Researcher: The target is a tail assembly chaperone protein, with the sequence: MENKKIVSIQDLIKNKEAIQERKNKLYDIEIPNFGVVTVKQPTMGLVAEATKMDDGGDQYLIYESFVEPKLKDSALLKAYECSEPTDIVNKIFKAGEIAFISKAIMSCAGYGNDLKFKLHDELKN

The starting minibinder is: SAIRELIDALRSAIERVKARGKPTDDDLDEAYDLFKAASKAIRRGEISEEDYRDLRAALFQYYRMFLQLGYFILAAQARRLERLLDQ

Predicted starting complex, target first:
């Protein structure tokens, strides 16, 4: 049995920490023939910046969202001879992987979600 | 012409993804390459009225397709190319 819970102000207050912690959750992405990586959810500001770029927006999103491995690690950037920090994304991942990983990162923040909605005039909730 | 070849390539790439129902690695690599080529062609200018309409329509189809498939950054890139073309 699953109950649909109507959200109240008291629910938001009582569950404040759990509600806010949802935004800090990390996600693991399994990349075929590569391994598992850990990402954080992109902020709205990061998404806006990435979507405004003429090119390289996927690489920028990935570079800023990776938690492990740390793509900003100076030894890593030196080993791959990166002249610009986001070059690391193009040097490690294939173009198709970049697009797939970017899509997964966006999904962690709920982009492409599937919400149901209906007219509010029902008295029994 | 180079513009016409680009338009034909865009259309063919879109149809391949639609036929599969989802993009492969090669489809995504091609999209990145085609978007770079489109940017260059638009910045050169001198696009006929017919090529303008066809290029704009193809870019819009890529935008819609990537948006529906959840590739929001690539969709945004296609839309930015439309805006560049409309300047």
């Amino acid at each position: 049995m699953e109950n649909k819970k109507i959200v109240s102000i008291q629910d938001l207050i009582k569950n404040k920490e759990a509600i806010q912690e949802r935004k800090n959750k990390l996600y693991d992405i399994e990349i075929p023939n590569f391994g598992v990586v850990t990402v954080k959810q992109p902020t709205m500001g990061l998404v806006a910046e990435a979507t405004k770029m003429d090119d390289g927006g996927d690489q920028y999103l990935i570079y800023e969202s990776f938690v492990e491995p740390k793509l900003k690690d100076s030894a890593l950037l030196k080993a791959y001879e990166c002249s610009e920090p986001t070059d690391i994304v193009n040097k490690i991942f294939k173009a198709g992987e970049i697009a797939f990983i970017s899509k997964a990162i966006m999904s962690c923040a709920g982009y492409g979600n599937d919400l149901k909605f209906k007219l509010h005039d029902e008295l029994k909730n | 012409s180079a513009i016409r070849e680009l338009i034909d390539a865009l259309r063919s790439a879109i149809e391949r993804v639609k036929a599969r129902g989802k993009p492969t690695d090669d489809d995504l690599d091609e999209a990145y390459d085609l978007f770079k080529a489109a940017s260059k062609a638009i910045r050169r200018g001198e696009i006929s009225e017919e090529d303008y309409r066809d290029l704009r329509a193809a870019l819009f189809q890529y935008y819609r397709m990537f948006l529906q498939l959840g590739y929001f950054i690539l969709a945004a890139q296609a839309r930015r190319l439309e805006r560049l073309l409309d300047q």

Modeller: Every structure and binding outcome here comes from prediction rather than measurement.

Researcher: How does the binder mutation Y71F change affinity for the target?

Modeller: It probably raises it. Binder Y71 sits in a loop and lies against the target's A99, F100 and K103, and phenylalanine keeps those contacts. Only the hydroxyl is lost, so the likely explanation is that a plain ring better suits a surface made of alanine, phenylalanine and the hydrocarbon stem of lysine. This variant becomes the parent, the design on which the next mutation is made.

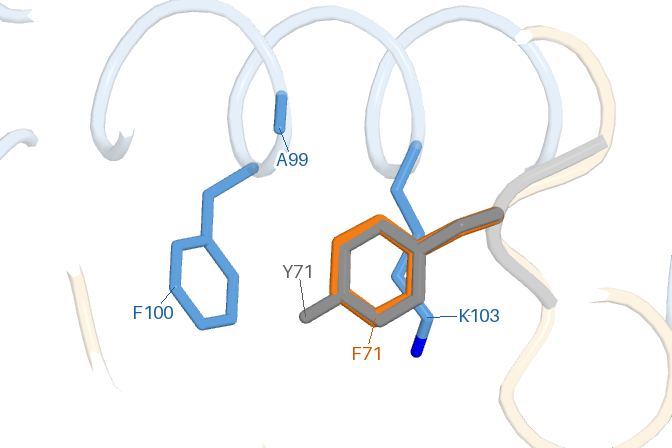
Close-up of Y71F, with the old side chain in gray, the new one in orange, and target residues A99, F100 and K103 in blue. Here and below, any dashes link polar atoms that lie close in one sampled model; some don't hold up in repeat predictions, and the text doesn't count them.

Researcher: Should P23A be avoided?

Modeller: Not necessarily; it is predicted to be neutral. This binder loop position only grazes the target's F100, whether it holds proline or alanine. The rigid proline ring appears dispensable, but removing it brings no advantage, so the parent keeps P23.

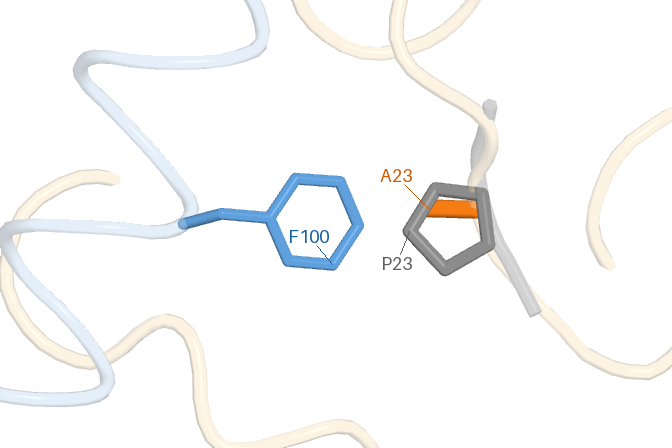
Close-up of P23A with target residue F100.

Researcher: Might the P23M variant be expected to bind more poorly?

Modeller: Yes, poorer binding is expected. Methionine makes the same faint contact with target F100 as proline, so the contacts don't explain the drop. Since alanine is tolerated, the longer side chain is a likelier cause than the loss of proline. The mutation is dropped.

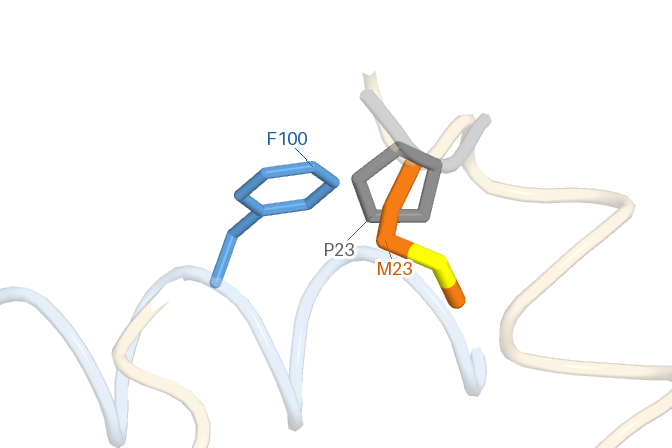
Close-up of P23M with target residue F100.

Researcher: If the parent acquires L69F, which way does binding move?

Modeller: Probably nowhere. Binder residue 69, in helix 3, hydrogen-bonds to target K103 through its backbone, which either side chain allows. Elsewhere, binder R80 gains contact with target M53 and hydrogen bonds to the backbone of T51 and M53, without a net benefit. L69 stays.

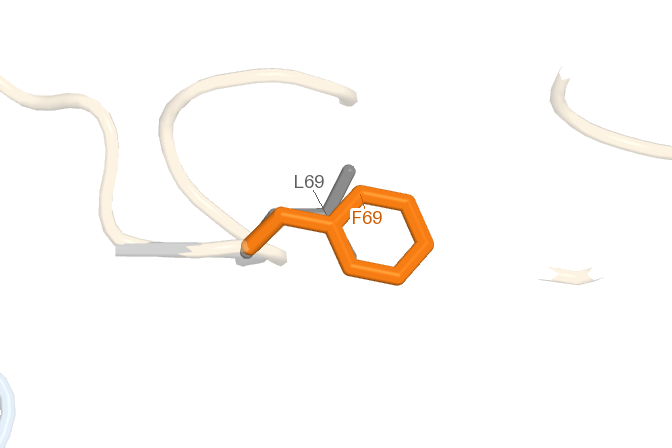
Close-up of L69F, with no target residue near enough to be drawn.

Researcher: Is the S39L variant worse at binding than the parent?

Modeller: No, it is predicted to be far better. Serine in the binder's helix 2 has no consistent contact with the target, whereas leucine reaches target D54 and rests against it. Other contacts shift too: binder I73 trades target A50 for M106, and binder R80 loses its contact with target K52, including the hydrogen bond to that backbone. The larger side chain may fill a gap and reseat the binder, so the gain need not come from the new leucine contact alone. S39L joins Y71F in the parent.

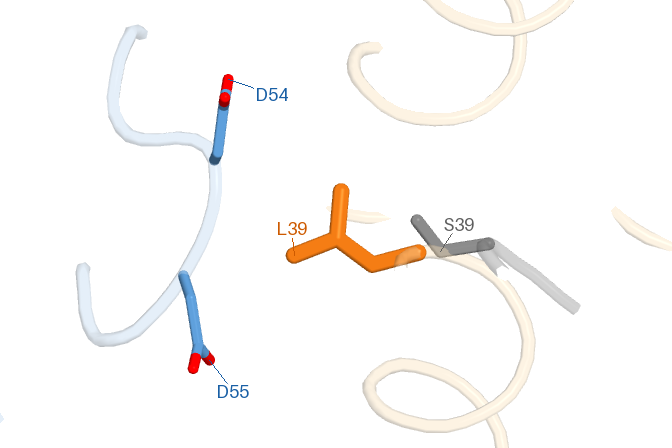
Close-up of S39L with target residues D54 and D55.

Researcher: In which direction do you predict K36H shifts affinity?

Modeller: Neither; affinity is likely unchanged. In this comparison, lysine and histidine in helix 2 both just brush the target's D55. Histidine is shorter and mostly uncharged, but with so light a contact there may be little attraction to lose. The parent keeps K36.

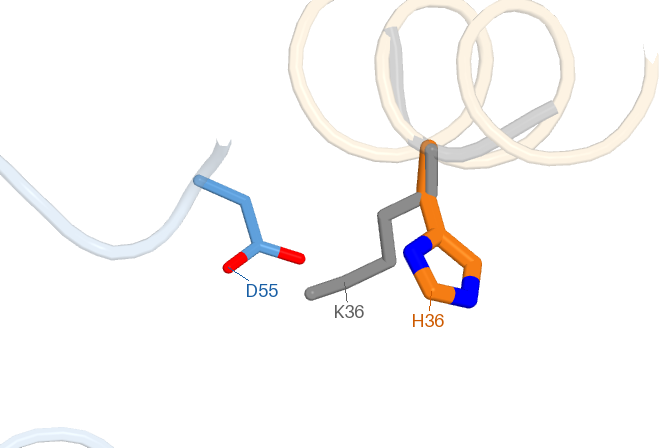
Close-up of K36H with target residue D55.

Researcher: What does I73A do to affinity?

Modeller: It probably lowers it sharply. In the parent, I73 of helix 4 nestles against target G57, D58 and M106. With alanine, the binder cannot be placed on the target with confidence, so there are no reliable new contacts to describe. Glycine has no side chain and leaves room on a helix surface for a bulky partner. Isoleucine plausibly fills that space as an anchor, which a lone methyl group could not do. I73 is retained.

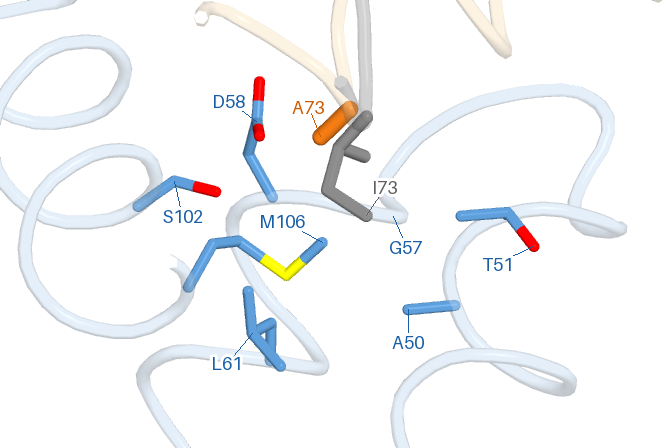
Close-up of I73A with target residues including G57, D58, L61 and M106.

Researcher: Is D29A a mutation to avoid?

Modeller: No, it boosts predicted binding. Binder D29, in helix 2, presses against target A95, while alanine only skims it. Less contact can be better when the chemistry is mismatched: a carboxylate beside a methyl group gives up some water and gets no polar partner in return. Relief of that cost may explain the gain. The parent now carries D29A/S39L/Y71F.

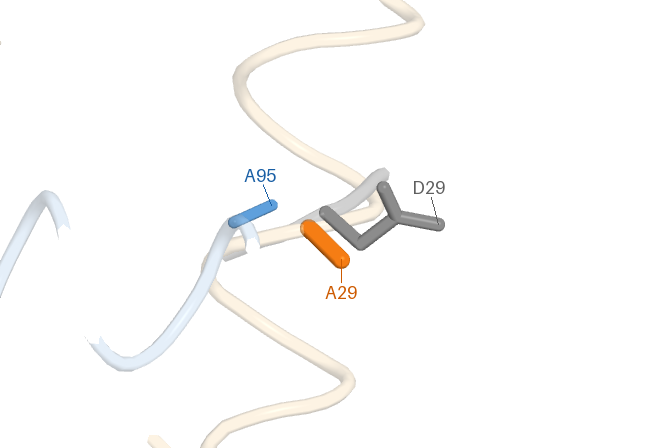
Close-up of D29A with target residue A95.

Researcher: Would you expect the I47V variant to bind less well?

Modeller: No; predicted binding is similar. Neither side chain at this binder loop position engages the target steadily, and valine keeps the branched, hydrophobic character. Binder R80 regains its contact with target K52 and the hydrogen bond to its backbone, to no evident advantage. I47 stays.

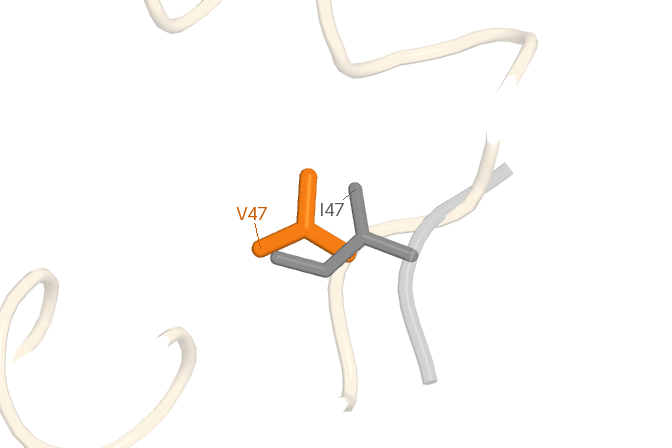
Close-up of I47V, with no target residue within drawing range.

Researcher: Suppose the parent takes on L39E. Where does binding go?

Modeller: Downward, most likely. In the current parent, L39 lightly touches target D54 and D55, while glutamate holds no stable contact. The salt bridge from binder R43 to target D54 disappears, as does the packing of binder L28 and Y32 against target G96 and D58, respectively.

New contacts fail to compensate: binder D25 meets target F100, binder I73 meets target L61, and binder R80 hydrogen-bonds to the backbone of target D54. The acidic patch probably repels glutamate. Given that serine also does worse than leucine, this position seems to prefer nonpolar bulk. L39 is kept.

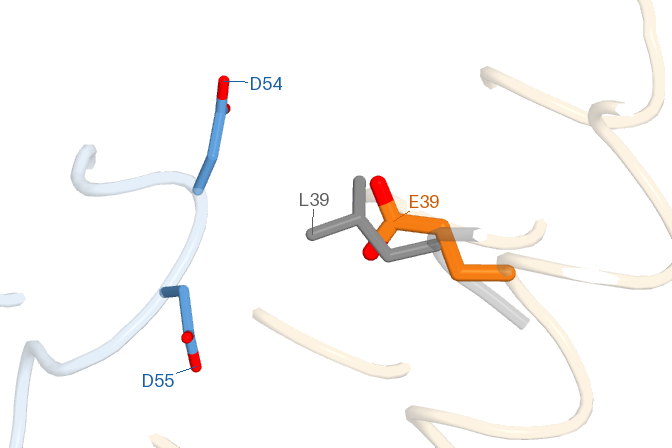
Close-up of L39E with target residues D54 and D55.

Researcher: Does the R53E variant bind worse than the parent?

Modeller: No, they are predicted to be comparable. Binder position 53, in helix 3, has no lasting target contact with either residue, which probably explains why even a charge reversal passes unnoticed. The parent is unchanged.

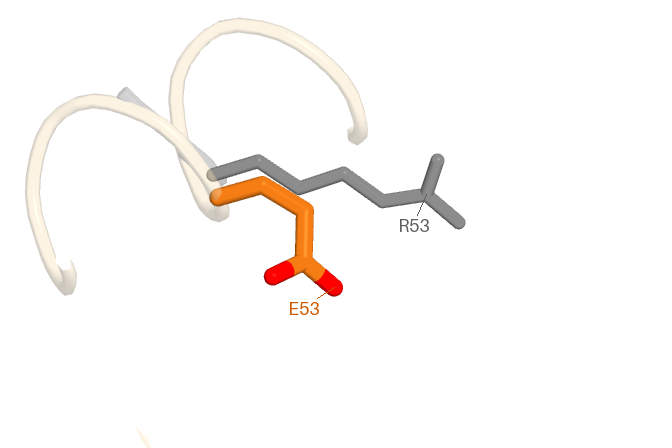
Close-up of R53E, with no target residue close enough to show.

Researcher: What shift in affinity do you predict for D33R?

Modeller: Likely none. Binder D33 lies in helix 2 next to Y32, which does contact the target, yet neither aspartate nor the longer arginine finds a steady partner. Consecutive side chains in a helix point in different directions, so neighbours can have very different roles. D33 stays.

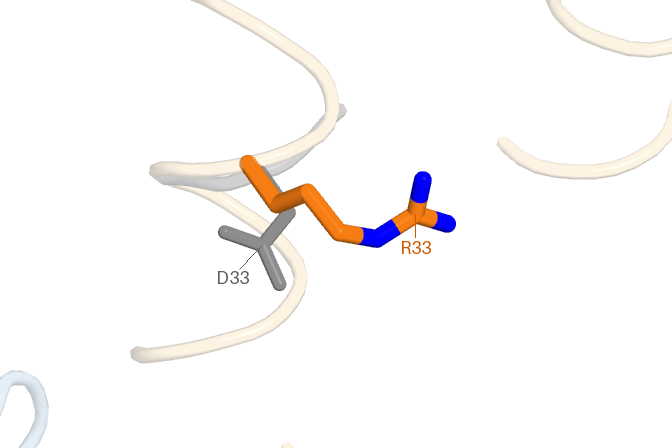
Close-up of D33R, with no target residue near enough to be drawn.

Researcher: How does D25E affect affinity?

Modeller: It probably leaves it unchanged. Binder D25, in helix 2, rests on target G96. Glutamate keeps that contact, extends to target F100 and forms a salt bridge with target K94. However, it also approaches the like charge of target E97, and binder L28 loses contact with G96. These gains and costs may cancel, and the mutation is not adopted.

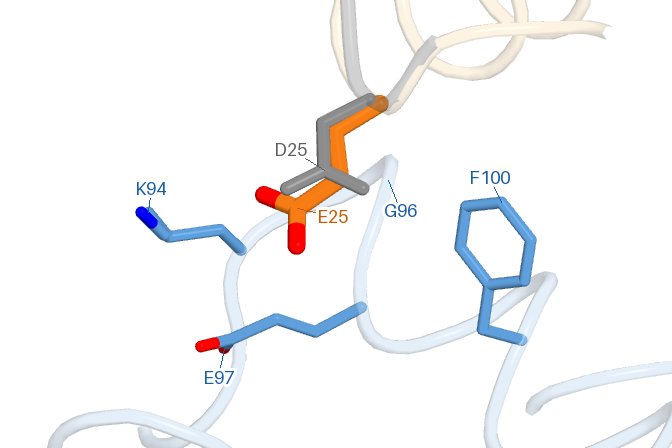
Close-up of D25E with target residues K94, G96, E97 and F100.

Researcher: Should a designer steer clear of K18R?

Modeller: Not necessarily; its predicted effect is neutral. The mutation preserves a positive charge in the binder's helix 1, and neither residue makes regular contact with the target. The parent keeps K18.

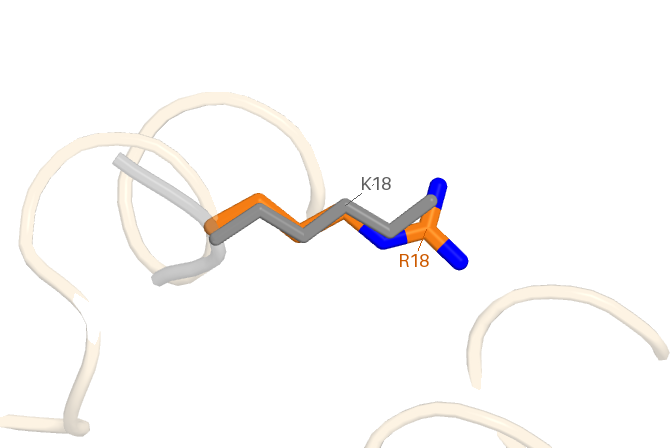
Close-up of K18R, with no target residue within drawing range.

Researcher: Might Q77T weaken binding?

Modeller: No; similar binding is expected. Glutamine in the binder's helix 4 grazes target D54 and D55, and the shorter threonine grazes M53 and D54. Both are polar and only loosely engage this target loop, which may make them interchangeable. Binder K36 also settles against target D55, without changing the outcome. Q77 stays.

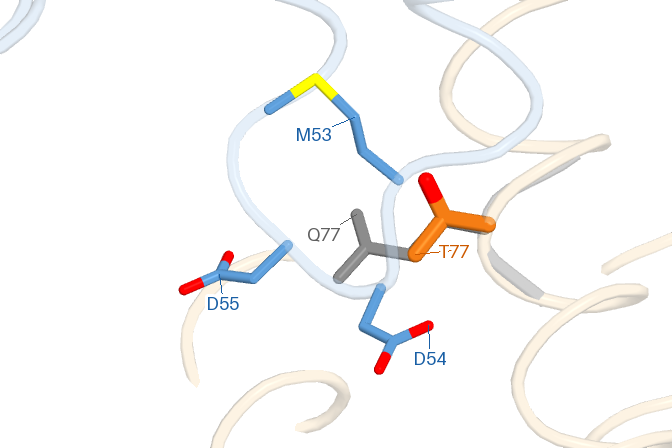
Close-up of Q77T with target residues M53, D54 and D55.

Researcher: If D51E is added to the parent, which way does binding move?

Modeller: It probably stays flat. The mutation lengthens an acidic side chain in the binder's helix 3 by one methylene group, and neither version has a steady partner on the target. It is not carried forward.

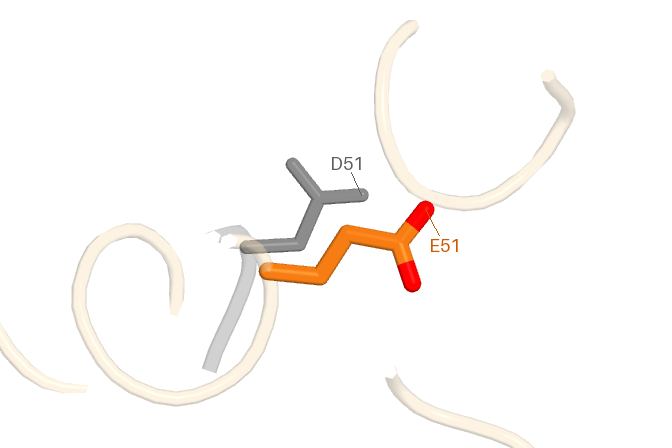
Close-up of D51E, with no target residue close enough to show.

Researcher: With D29A/S39L/Y71F in place, is the P23A variant worse than the parent?

Modeller: No, the two are comparable in predicted binding. As before, proline and alanine in this loop make only glancing contact with target F100. The mutations adopted since then do not appear to alter that tolerance, and P23 is kept.

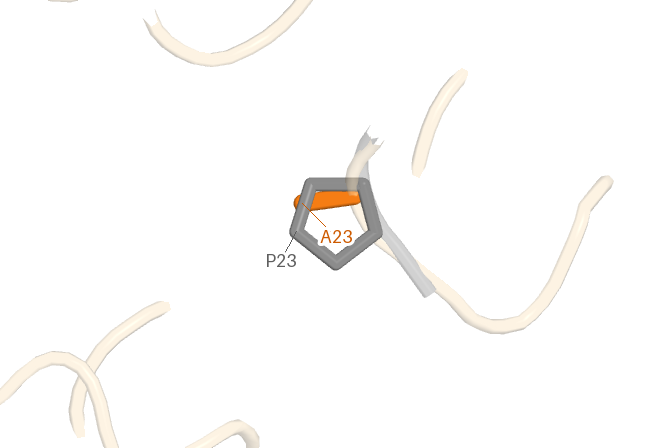
Close-up of P23A, with no target residue near enough to be drawn.

Researcher: Predict the direction in which D25Y shifts affinity.

Modeller: Neither direction; affinity is likely unchanged. Where aspartate contacts target G96, tyrosine spreads over G96, E97 and F100. As with glutamate, a wider footprint brings no gain, which suggests that this part of helix 2 adds little through its side chain. The parent keeps D25.

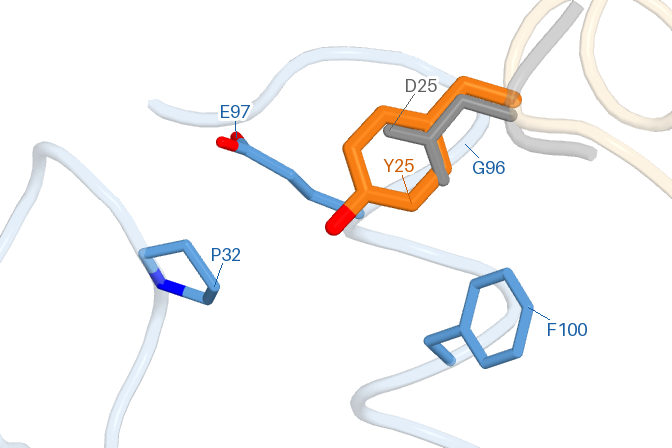
Close-up of D25Y with target residues P32, G96, E97 and F100.

Researcher: Which design is best overall?

Modeller: The D29A/S39L/Y71F variant, which is predicted to bind far better than the starting design and has a confidently modelled interface. Its sequence is: SAIRELIDALRSAIERVKARGKPTDDDLAEAYDLFKAALKAIRRGEISEEDYRDLRAALFQYYRMFLQLGFFILAAQARRLERLLDQ

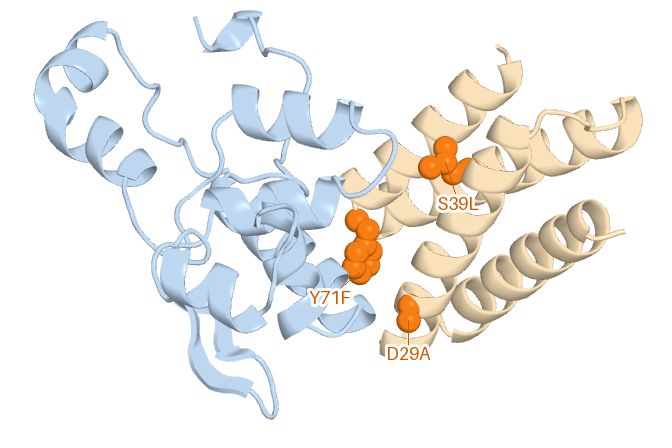
The whole final complex, with the target in pale blue, the binder in pale orange, and side chains that differ from the start as orange spheres.

Researcher: What does this target want from a binder?

Modeller: The predictions favor a largely hydrophobic center. Binder position 73 needs bulk, as isoleucine supplies against target G57, D58 and M106, and position 71 prefers phenylalanine to tyrosine against target A99, F100 and K103. Binder position 39 does best with leucine beside the target's acidic loop, and position 29 does better with alanine than aspartate near target A95.

Other binder residues carry the modelled interface too, though no variant tests them. L28 lies against target G96, A99 and F100, F72 against target M106, Y111 and G112, A76 against target T51, and L84 against target D54. Binder Y32 combines packing with a hydrogen bond to target D58. Positive side chains complement the acidic loop, with salt bridges from binder K36 to target D55 and from binder R43 and R80 to target D54, although position 36 tolerates histidine in an earlier parent.

On the binder, the predictions argue against alanine at 73, glutamate at 39, aspartate at 29 and methionine at 23. Extra contacts at 25 and the mutations away from the target make little difference. What they favor is nonpolar side chains of suitable size at the key positions, with negative charge kept away from the target's D54 and D55.